A binder for this site on ribulose-phosphate 3-epimerase, from the Patescibacteria group, faces a mixed chemical problem. The surface is largely helical, with a phenylalanine and a leucine lying among acidic and basic side chains, so covering the greasy patch also means approaching charges of both signs.

The target sequence is: MLQIIPTVLEKNFDLVEERLEKIGGLSRWIQIDVIDGKFSYGKSFELELLNRLEKDLKRELLLDIHLMVKEPIKWIGKCNFVDANRLIGQVEMMGDRNDFVNMVKDNNMEVGLAFDIETKIEGVLPKDLDVVLLLARKSGFENFNFDEKIWEKLKKLKELRQTKSLKFKIGIDGGVGLEKVEKLEKMGVDIIYSGRNYIKIINDQNN

The starting binder, a nanobody, is: QVQLQESGGGLVQPGGSLRLSCAASGTNFSINFFGWYRQAPGKERELVASIADRRKTDYAESVEGRFTISRDNVKNTLYLQMNSLKPEDTAMYYCRDMTTDSWGQGTQVTVSS

This is the structural model for those sequences.
Amino acid sequence: MLQIIPTVLEKNFDLVEERLEKIGGLSRWIQIDVIDGKFSYGKSFELELLNRLEKDLKRELLLDIHLMVKEPIKWIGKCNFVDANRLIGQVEMMGDRNDFVNMVKDNNMEVGLAFDIETKIEGVLPKDLDVVLLLARKSGFENFNFDEKIWEKLKKLKELRQTKSLKFKIGIDGGVGLEKVEKLEKMGVDIIYSGRNYIKIINDQNN
Amino acid sequence: QVQLQESGGGLVQPGGSLRLSCAASGTNFSINFFGWYRQAPGKERELVASIADRRKTDYAESVEGRFTISRDNVKNTLYLQMNSLKPEDTAMYYCRDMTTDSWGQGTQVTVSS
């Protein structure tokens, strides 16, 4: 039962609103990408401005916040301020993963860990994870191509989940074209996060 | 037609306290969300504290536990209580109606011995 979630990665809030107009009503889950300029080049829009969204629209949405930031645990307060529903933190500049997971859960949000294309799946995978997100390309504003190394990481992650009896959903993001969707589903991906290709993928899924 | 006027800045010794006020007019004060920003010499303006229409608040790490944002919907006034002030808190402080993107003129806070 594959889920397709649209992503929003924009440098200013006006562009966030434009993106939401295009994808409005097509998905209840929306992923907001956050870049702080310390984790990688560029800075996304000021997250607090999500409270400008119309009250009725915001009530209909479930917000998944993808934190491409230094020390994701320090962003939990801002995410709570905008009524986020799920936080996915990049592990590469994260401190203790259990601390992040526990604090997100204490704030009544779903929680995930994200791994960049070059980051090996090592270390602790806490039991309370809802999502593990694998990036099929380098995270950030740069629009790199889908990297075929992701297939080996996906296989390894599935083995680790089974071996340790973990229950998280497996998500993929990063240059996913329509031609990759069927293979990703057959390989056990639960969630495809999609930016520019979202509409094309959804239209194919609905025919 | 939104007008925001800050007051309450000044010179204070390290460890001291100040309370900033922002009087608002021409805005839907009880519904809109607000923030206090600061700008130190040679630095970019940064968000220090924010408050939504339901008293939901957030703080920059550098001020958490020392600063408290609040609002009085009867007086249409936003406040920033600043305790345990440090020299690093020296800056021009601005209030912002974050819903309408309206700014005040700022009030100076200087922390020095």

All structures and binding changes here are computed predictions, not measurements. Numbering runs sequentially along each chain rather than by an antibody scheme, and every edit is to the binder.

At the start, binder Phe33 in CDR1 and several CDR2 residues gather around target Phe81. CDR3 reaches target Glu46 and Arg52, while the framework meets target Glu46, Glu48 and Lys74. Each mutant is made from the running best, which is initially this design.

The first mutant carries Ser50→Val in CDR2, where the serine rests against target Phe81. Applied to the running best, the edit is predicted to strongly disfavor binding. The binder can no longer be placed reliably on the target. A plausible reason is that a branched side chain needs more room than the ring leaves.

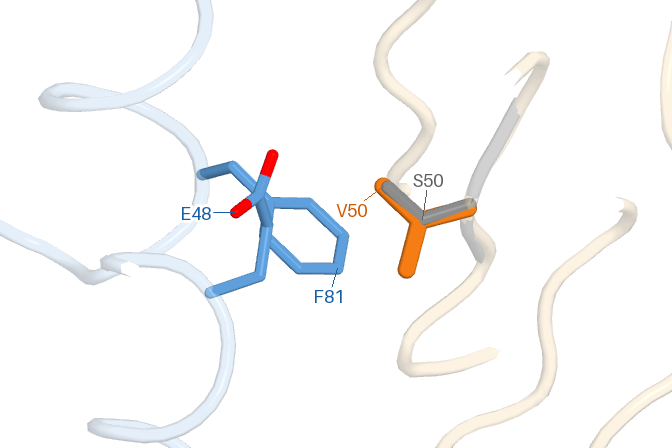
Ser50→Val is overlaid on the earlier pose, with the old side chain gray, the new one orange, and target Glu48 and Phe81 blue. Here and below, any dashes link polar atoms that lie close in one sampled model; a bond that most other predictions lack is treated as absent in the text.

Thr57→Ser removes a methyl group from a CDR2 residue that only grazes target Phe81. It leaves the modelled hold on the target much looser, with no dependable bound arrangement. So faint a contact does not explain the loss, though threonine may help support the local backbone.

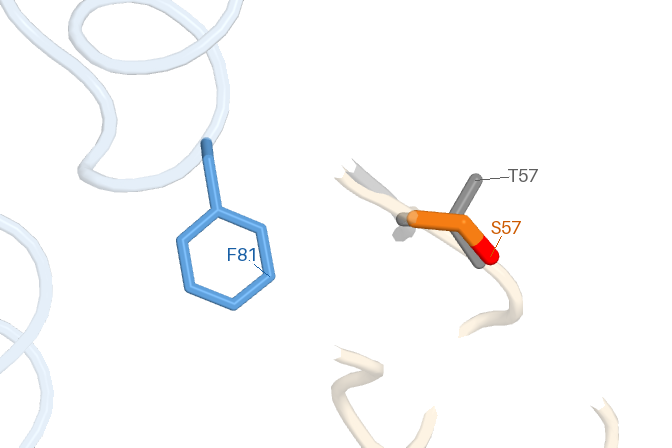
Thr57→Ser is overlaid on the earlier pose beside target Phe81.

The next mutant pairs Ala52→Val in CDR2 with Arg96→Tyr in CDR3. The alanine touches target Phe81, and the arginine forms a salt bridge with target Glu46 while lying near the like charge of target Arg52. In the prediction, the pair appears to impair binding severely, and no clear docking emerges. Crowding at the ring or loss of the bridge could be responsible.

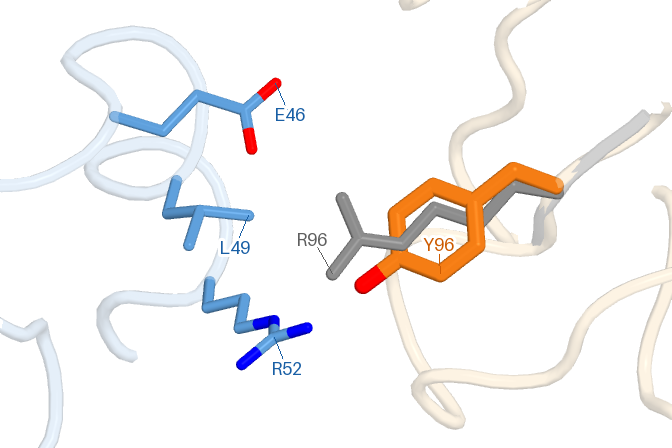
Arg96→Tyr is overlaid on the earlier pose near target Glu46, Leu49 and Arg52.

Phe33→Ser comes with Lys56→Met. The CDR1 phenylalanine lies against target Leu49, Asn51, Arg52 and Phe81. The CDR2 lysine also touches that target ring, hydrogen-bonds to the backbone of target Asn80 and pairs with target Asp83. Together the edits are predicted to weigh heavily against binding, and the binder's position becomes uncertain. Serine lacks a broad nonpolar face and methionine lacks a charged tip, so either could be at fault.

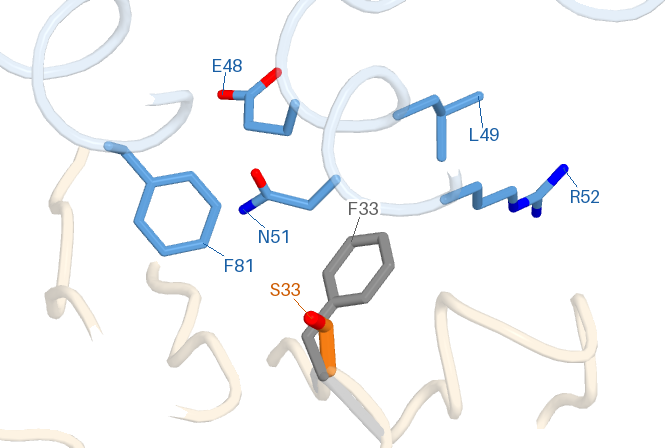
Phe33→Ser is overlaid on the earlier pose among target Leu49, Asn51, Arg52 and Phe81.

Ser50→Asn puts an amide in place of the hydroxyl beside target Phe81. The computed hold is far looser than that of the running best, again without a trustworthy placement. Since polar asparagine fares like nonpolar valine, size is a likelier problem than polarity.

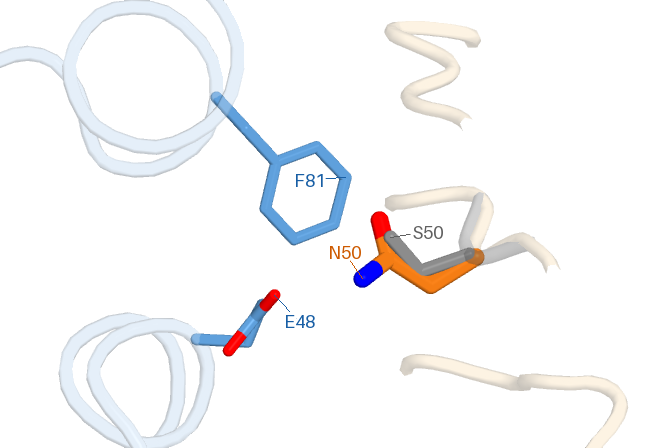
Ser50→Asn is overlaid on the earlier pose near target Glu48 and Phe81.

Another mutant combines Phe34→Tyr, at a CDR1 position with no lasting target contact, and Ala52→Asn, where the alanine meets target Phe81. The pair appears to improve predicted binding, and both edits enter the running best. Binder Tyr34 stays off the target, Asn52 keeps the ring contact, and nearby binder Arg54 gains a salt bridge with target Asp83. CDR2 may settle more favorably, but neither edit can be credited alone.

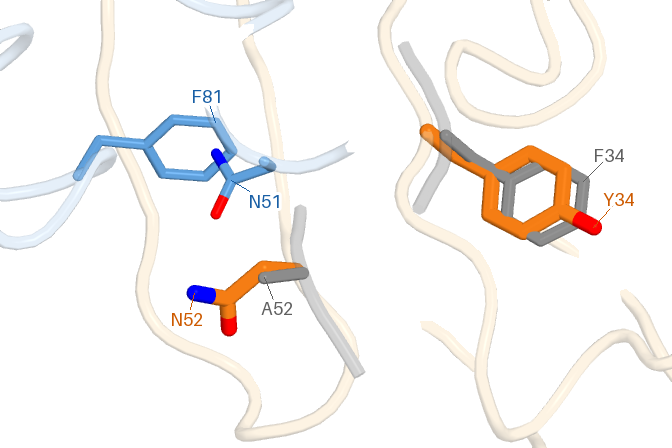
Ala52→Asn and Phe34→Tyr are shown with target Asn51 and Phe81.

Ser50→Gly and Asp53→Arg both fall in CDR2, where the serine contacts target Phe81 and the aspartate pairs with target Lys55. Applied to the running best, they disfavor computed binding. Each new residue only brushes the old partner, and binder Lys56 slips off target Phe81. Binder Asn52 gains a hydrogen bond to that residue's backbone, and binder Asp58 a salt bridge with target Lys78, but these seem not to repay the lost packing and reversed charge.

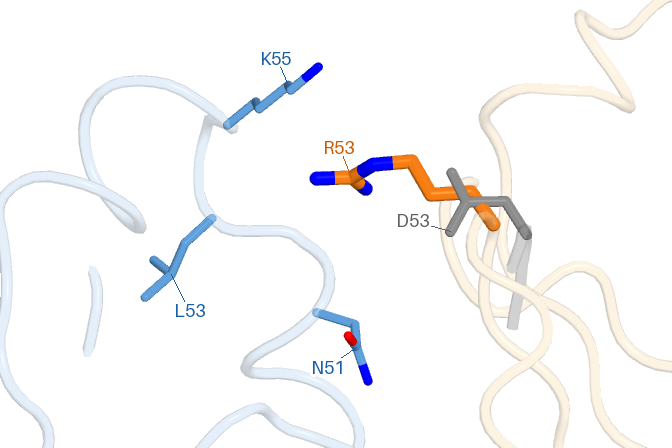
Asp53→Arg is shown with target Asn51, Leu53 and Lys55.

Arg55→Gly removes a CDR2 side chain that has no steady partner on the target. It leaves the predicted hold tighter and is carried forward. Glycine has no steady partner either, so contacts do not explain the gain. It may let the loop turn more easily, or help by removing positive charge near a basic stretch of the target.

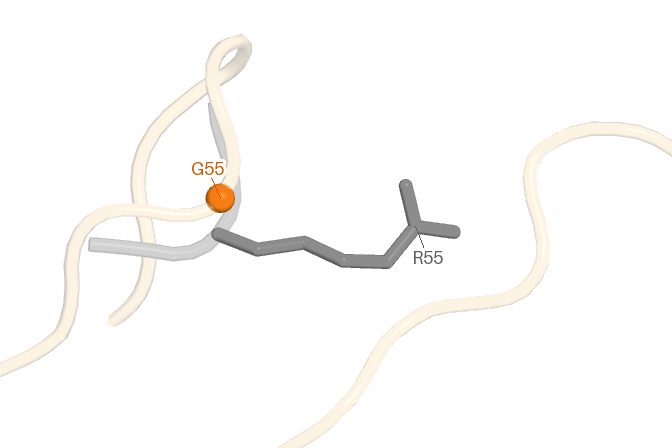
Arg55→Gly is shown with no target residue close enough to draw.

Ile51→Met alters a CDR2 residue at the very edge of target Phe81. The edit appears to impair modelled binding. Methionine makes the same marginal contact, but binder Phe33 loses its packing against that ring. This suggests an indirect role for the isoleucine in positioning its neighbors.

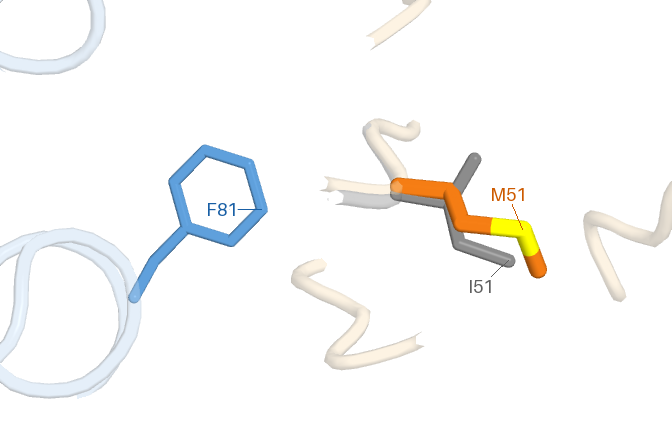
Ile51→Met is shown with target Phe81.

Thr57→Ile is tried with Met98→Arg. The threonine skims target Phe81, while the CDR3 methionine hydrogen-bonds through its backbone to target Arg52. The combination is expected to disfavor binding greatly, and it yields no reliable complex. Arginine could in principle keep a backbone bond, but its charge may be unwelcome near target Arg52. Alternatively, binder position 57 may need both the branch and the hydroxyl of threonine.

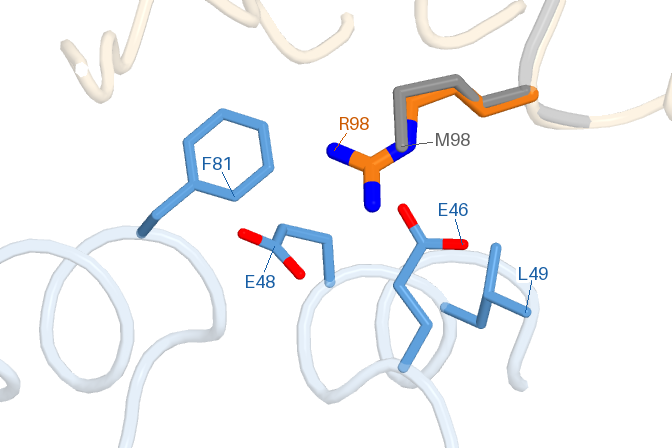
Met98→Arg is overlaid on the earlier pose with target Glu46, Glu48, Leu49 and Phe81.

Phe33→Pro and Ser50→Ala change two neighbors of target Phe81, with the binder's phenylalanine also covering target Glu48, Leu49, Asn51 and Arg52. They leave the predicted hold much looser. Alanine still meets the ring, but proline retains only target Asn51. Contacts gained elsewhere, including a bridge from binder Asp58 to target Lys78, do not compensate. Loss of the aromatic cover is the likeliest cause, although this mutant does not isolate it.

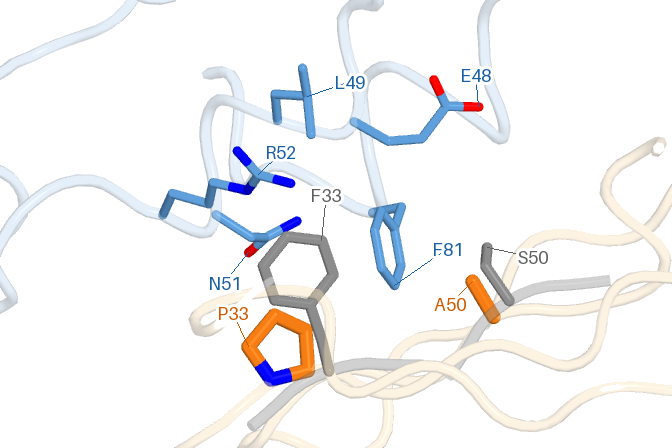
Phe33→Pro and Ser50→Ala are shown with target Glu48, Leu49, Asn51, Arg52 and Phe81.

Asp53→Asn neutralizes the CDR2 partner of target Lys55. In the model, this appears to impair binding. The salt bridge disappears and no stable contact replaces it. Because the two side chains are so alike in shape, the charge is probably what matters.

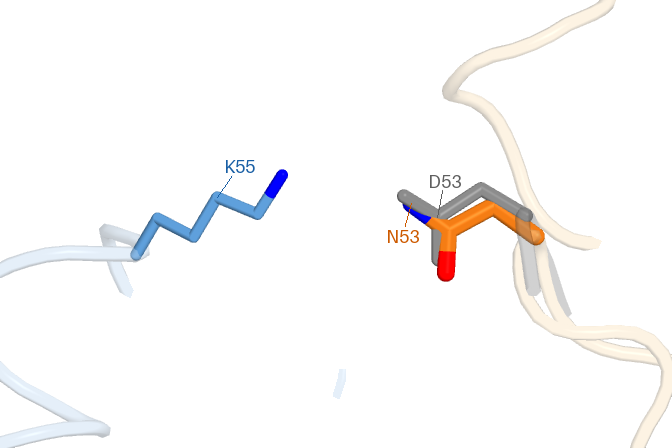
Asp53→Asn is shown with target Lys55.

Asp58→Asn makes the same exchange at a CDR2 residue lying against target Gly77 and Phe81, close to the like charge of target Glu48. Applied to the running best, it is predicted to be roughly binding-neutral and is not kept. Asparagine preserves the packing and also touches target Lys78. Removing the repulsion seems insufficient by itself.

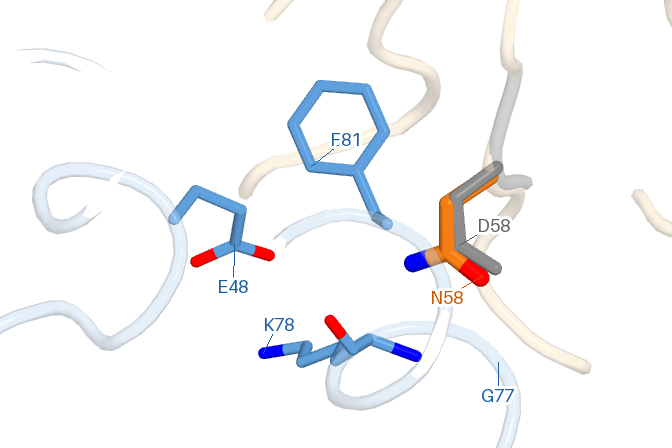
Asp58→Asn is shown with target Glu48, Gly77, Lys78 and Phe81.

Lys56→Asn shortens the side chain that reaches target Phe81, Asp83 and the Asn80 backbone. The computed hold comes out looser. Asparagine makes neither the salt bridge nor the hydrogen bond and scarcely reaches the ring, which suggests that length and charge are both useful here.

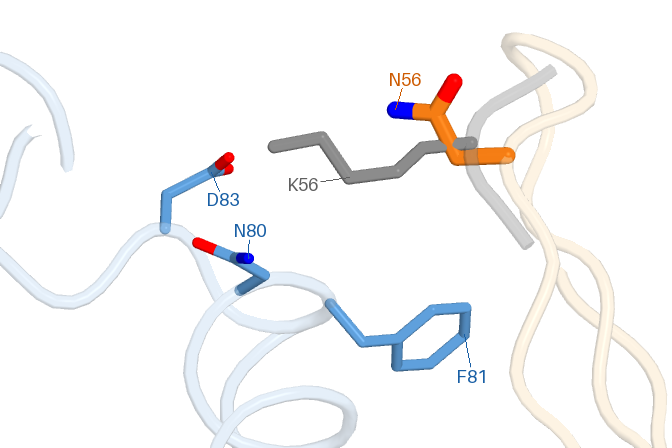
Lys56→Asn is shown with target Asn80, Phe81 and Asp83.

Lys56→Tyr offers those same target residues an aromatic ring. It appears to impair predicted binding sharply. Tyrosine lies against target Asn80 and Phe81 but forms neither of lysine's polar links, so packing alone seems a poor substitute.

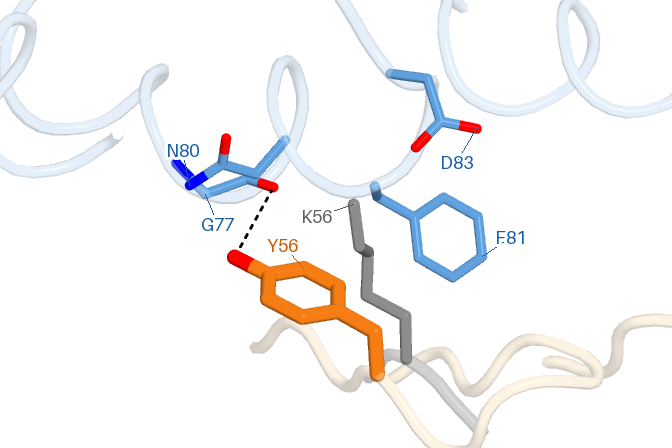
Lys56→Tyr is shown with target Gly77, Asn80, Phe81 and Asp83.

Asp53→Ser and Lys56→Arg change the salt-bridge partners of target Lys55 and Asp83, respectively. Together they strongly disfavor modelled binding. Serine finds no steady contact. Arginine keeps the backbone hydrogen bond and touches target Asn80 and Phe81, yet misses target Asp83 despite its positive charge. Losing both bridges probably accounts for the drop, in shares that cannot be separated.

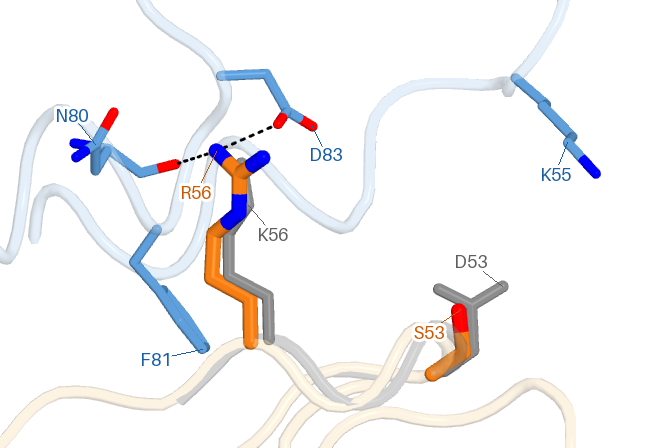
Lys56→Arg and Asp53→Ser are shown with target Lys55, Asn80, Phe81 and Asp83.

Lys56→Asp and Arg96→His replace the basic residues paired with target Asp83 and Glu46. They leave the expected hold far looser, with no convincing bound position. Aspartate would face another acid, and histidine is shorter than arginine and mostly neutral, so both pairings are probably lost.

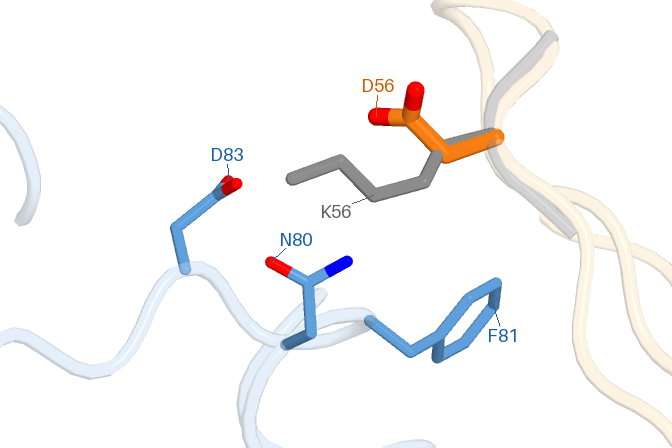
Lys56→Asp is overlaid on the earlier pose near target Asn80, Phe81 and Asp83.

Asp58→Ala trims the acid that rests on target Gly77 and Phe81 near target Glu48. The edit appears to improve predicted binding and joins the running best. Alanine keeps just the ring contact, and the repulsion is gone. Since neutral asparagine brings no clear gain, the benefit may come from having a small nonpolar group here, with no polar tip to strip of water.

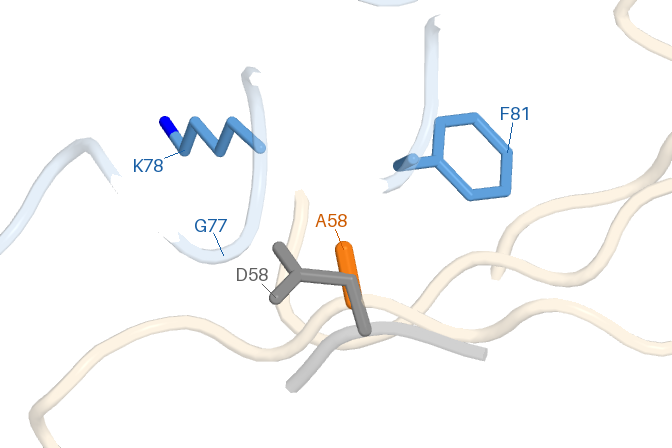
Asp58→Ala is shown with target Gly77, Lys78 and Phe81.

The best design overall carries Phe34→Tyr, Ala52→Asn, Arg55→Gly and Asp58→Ala. It is predicted to bind far better than the start, with a confidently modelled interface.

Its sequence is: QVQLQESGGGLVQPGGSLRLSCAASGTNFSINFYGWYRQAPGKERELVASINDRGKTAYAESVEGRFTISRDNVKNTLYLQMNSLKPEDTAMYYCRDMTTDSWGQGTQVTVSS

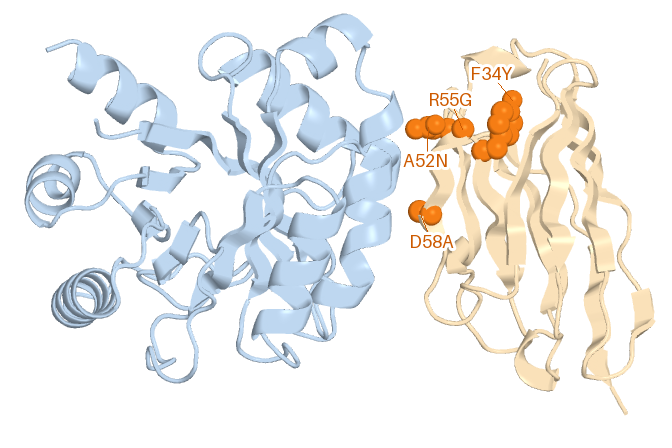
The whole final complex is shown with the target pale blue, the binder pale orange, and side chains that differ from the start as orange spheres.

The predictions favor a binder that fits closely around target Phe81. That means an aromatic side chain at binder position 33, spreading onto target Leu49, Asn51 and Arg52, and compact binder residues beside the ring: Ser50, Asn52 and Ala58. Behind this surface they favor binder Ile51, Gly55 and Thr57, while Tyr34 is supported only in company with Asn52.

Around the ring, the predictions favor matched charges, most clearly an acid at binder position 53 for target Lys55 and a lysine at binder position 56 for target Asp83 and the Asn80 backbone. Binder Arg54 also pairs with target Asp83, binder Arg96 and Tyr37 meet target Glu46, and framework Glu44 and Glu61 pair with target Lys43 and Lys74, though none of these is tested alone. The changes to avoid, by the same predictions, are enlarging binder Ser50, removing the charge from binder Asp53 or Lys56, and probably giving up the ring of binder Phe33 or the charge of binder Arg96.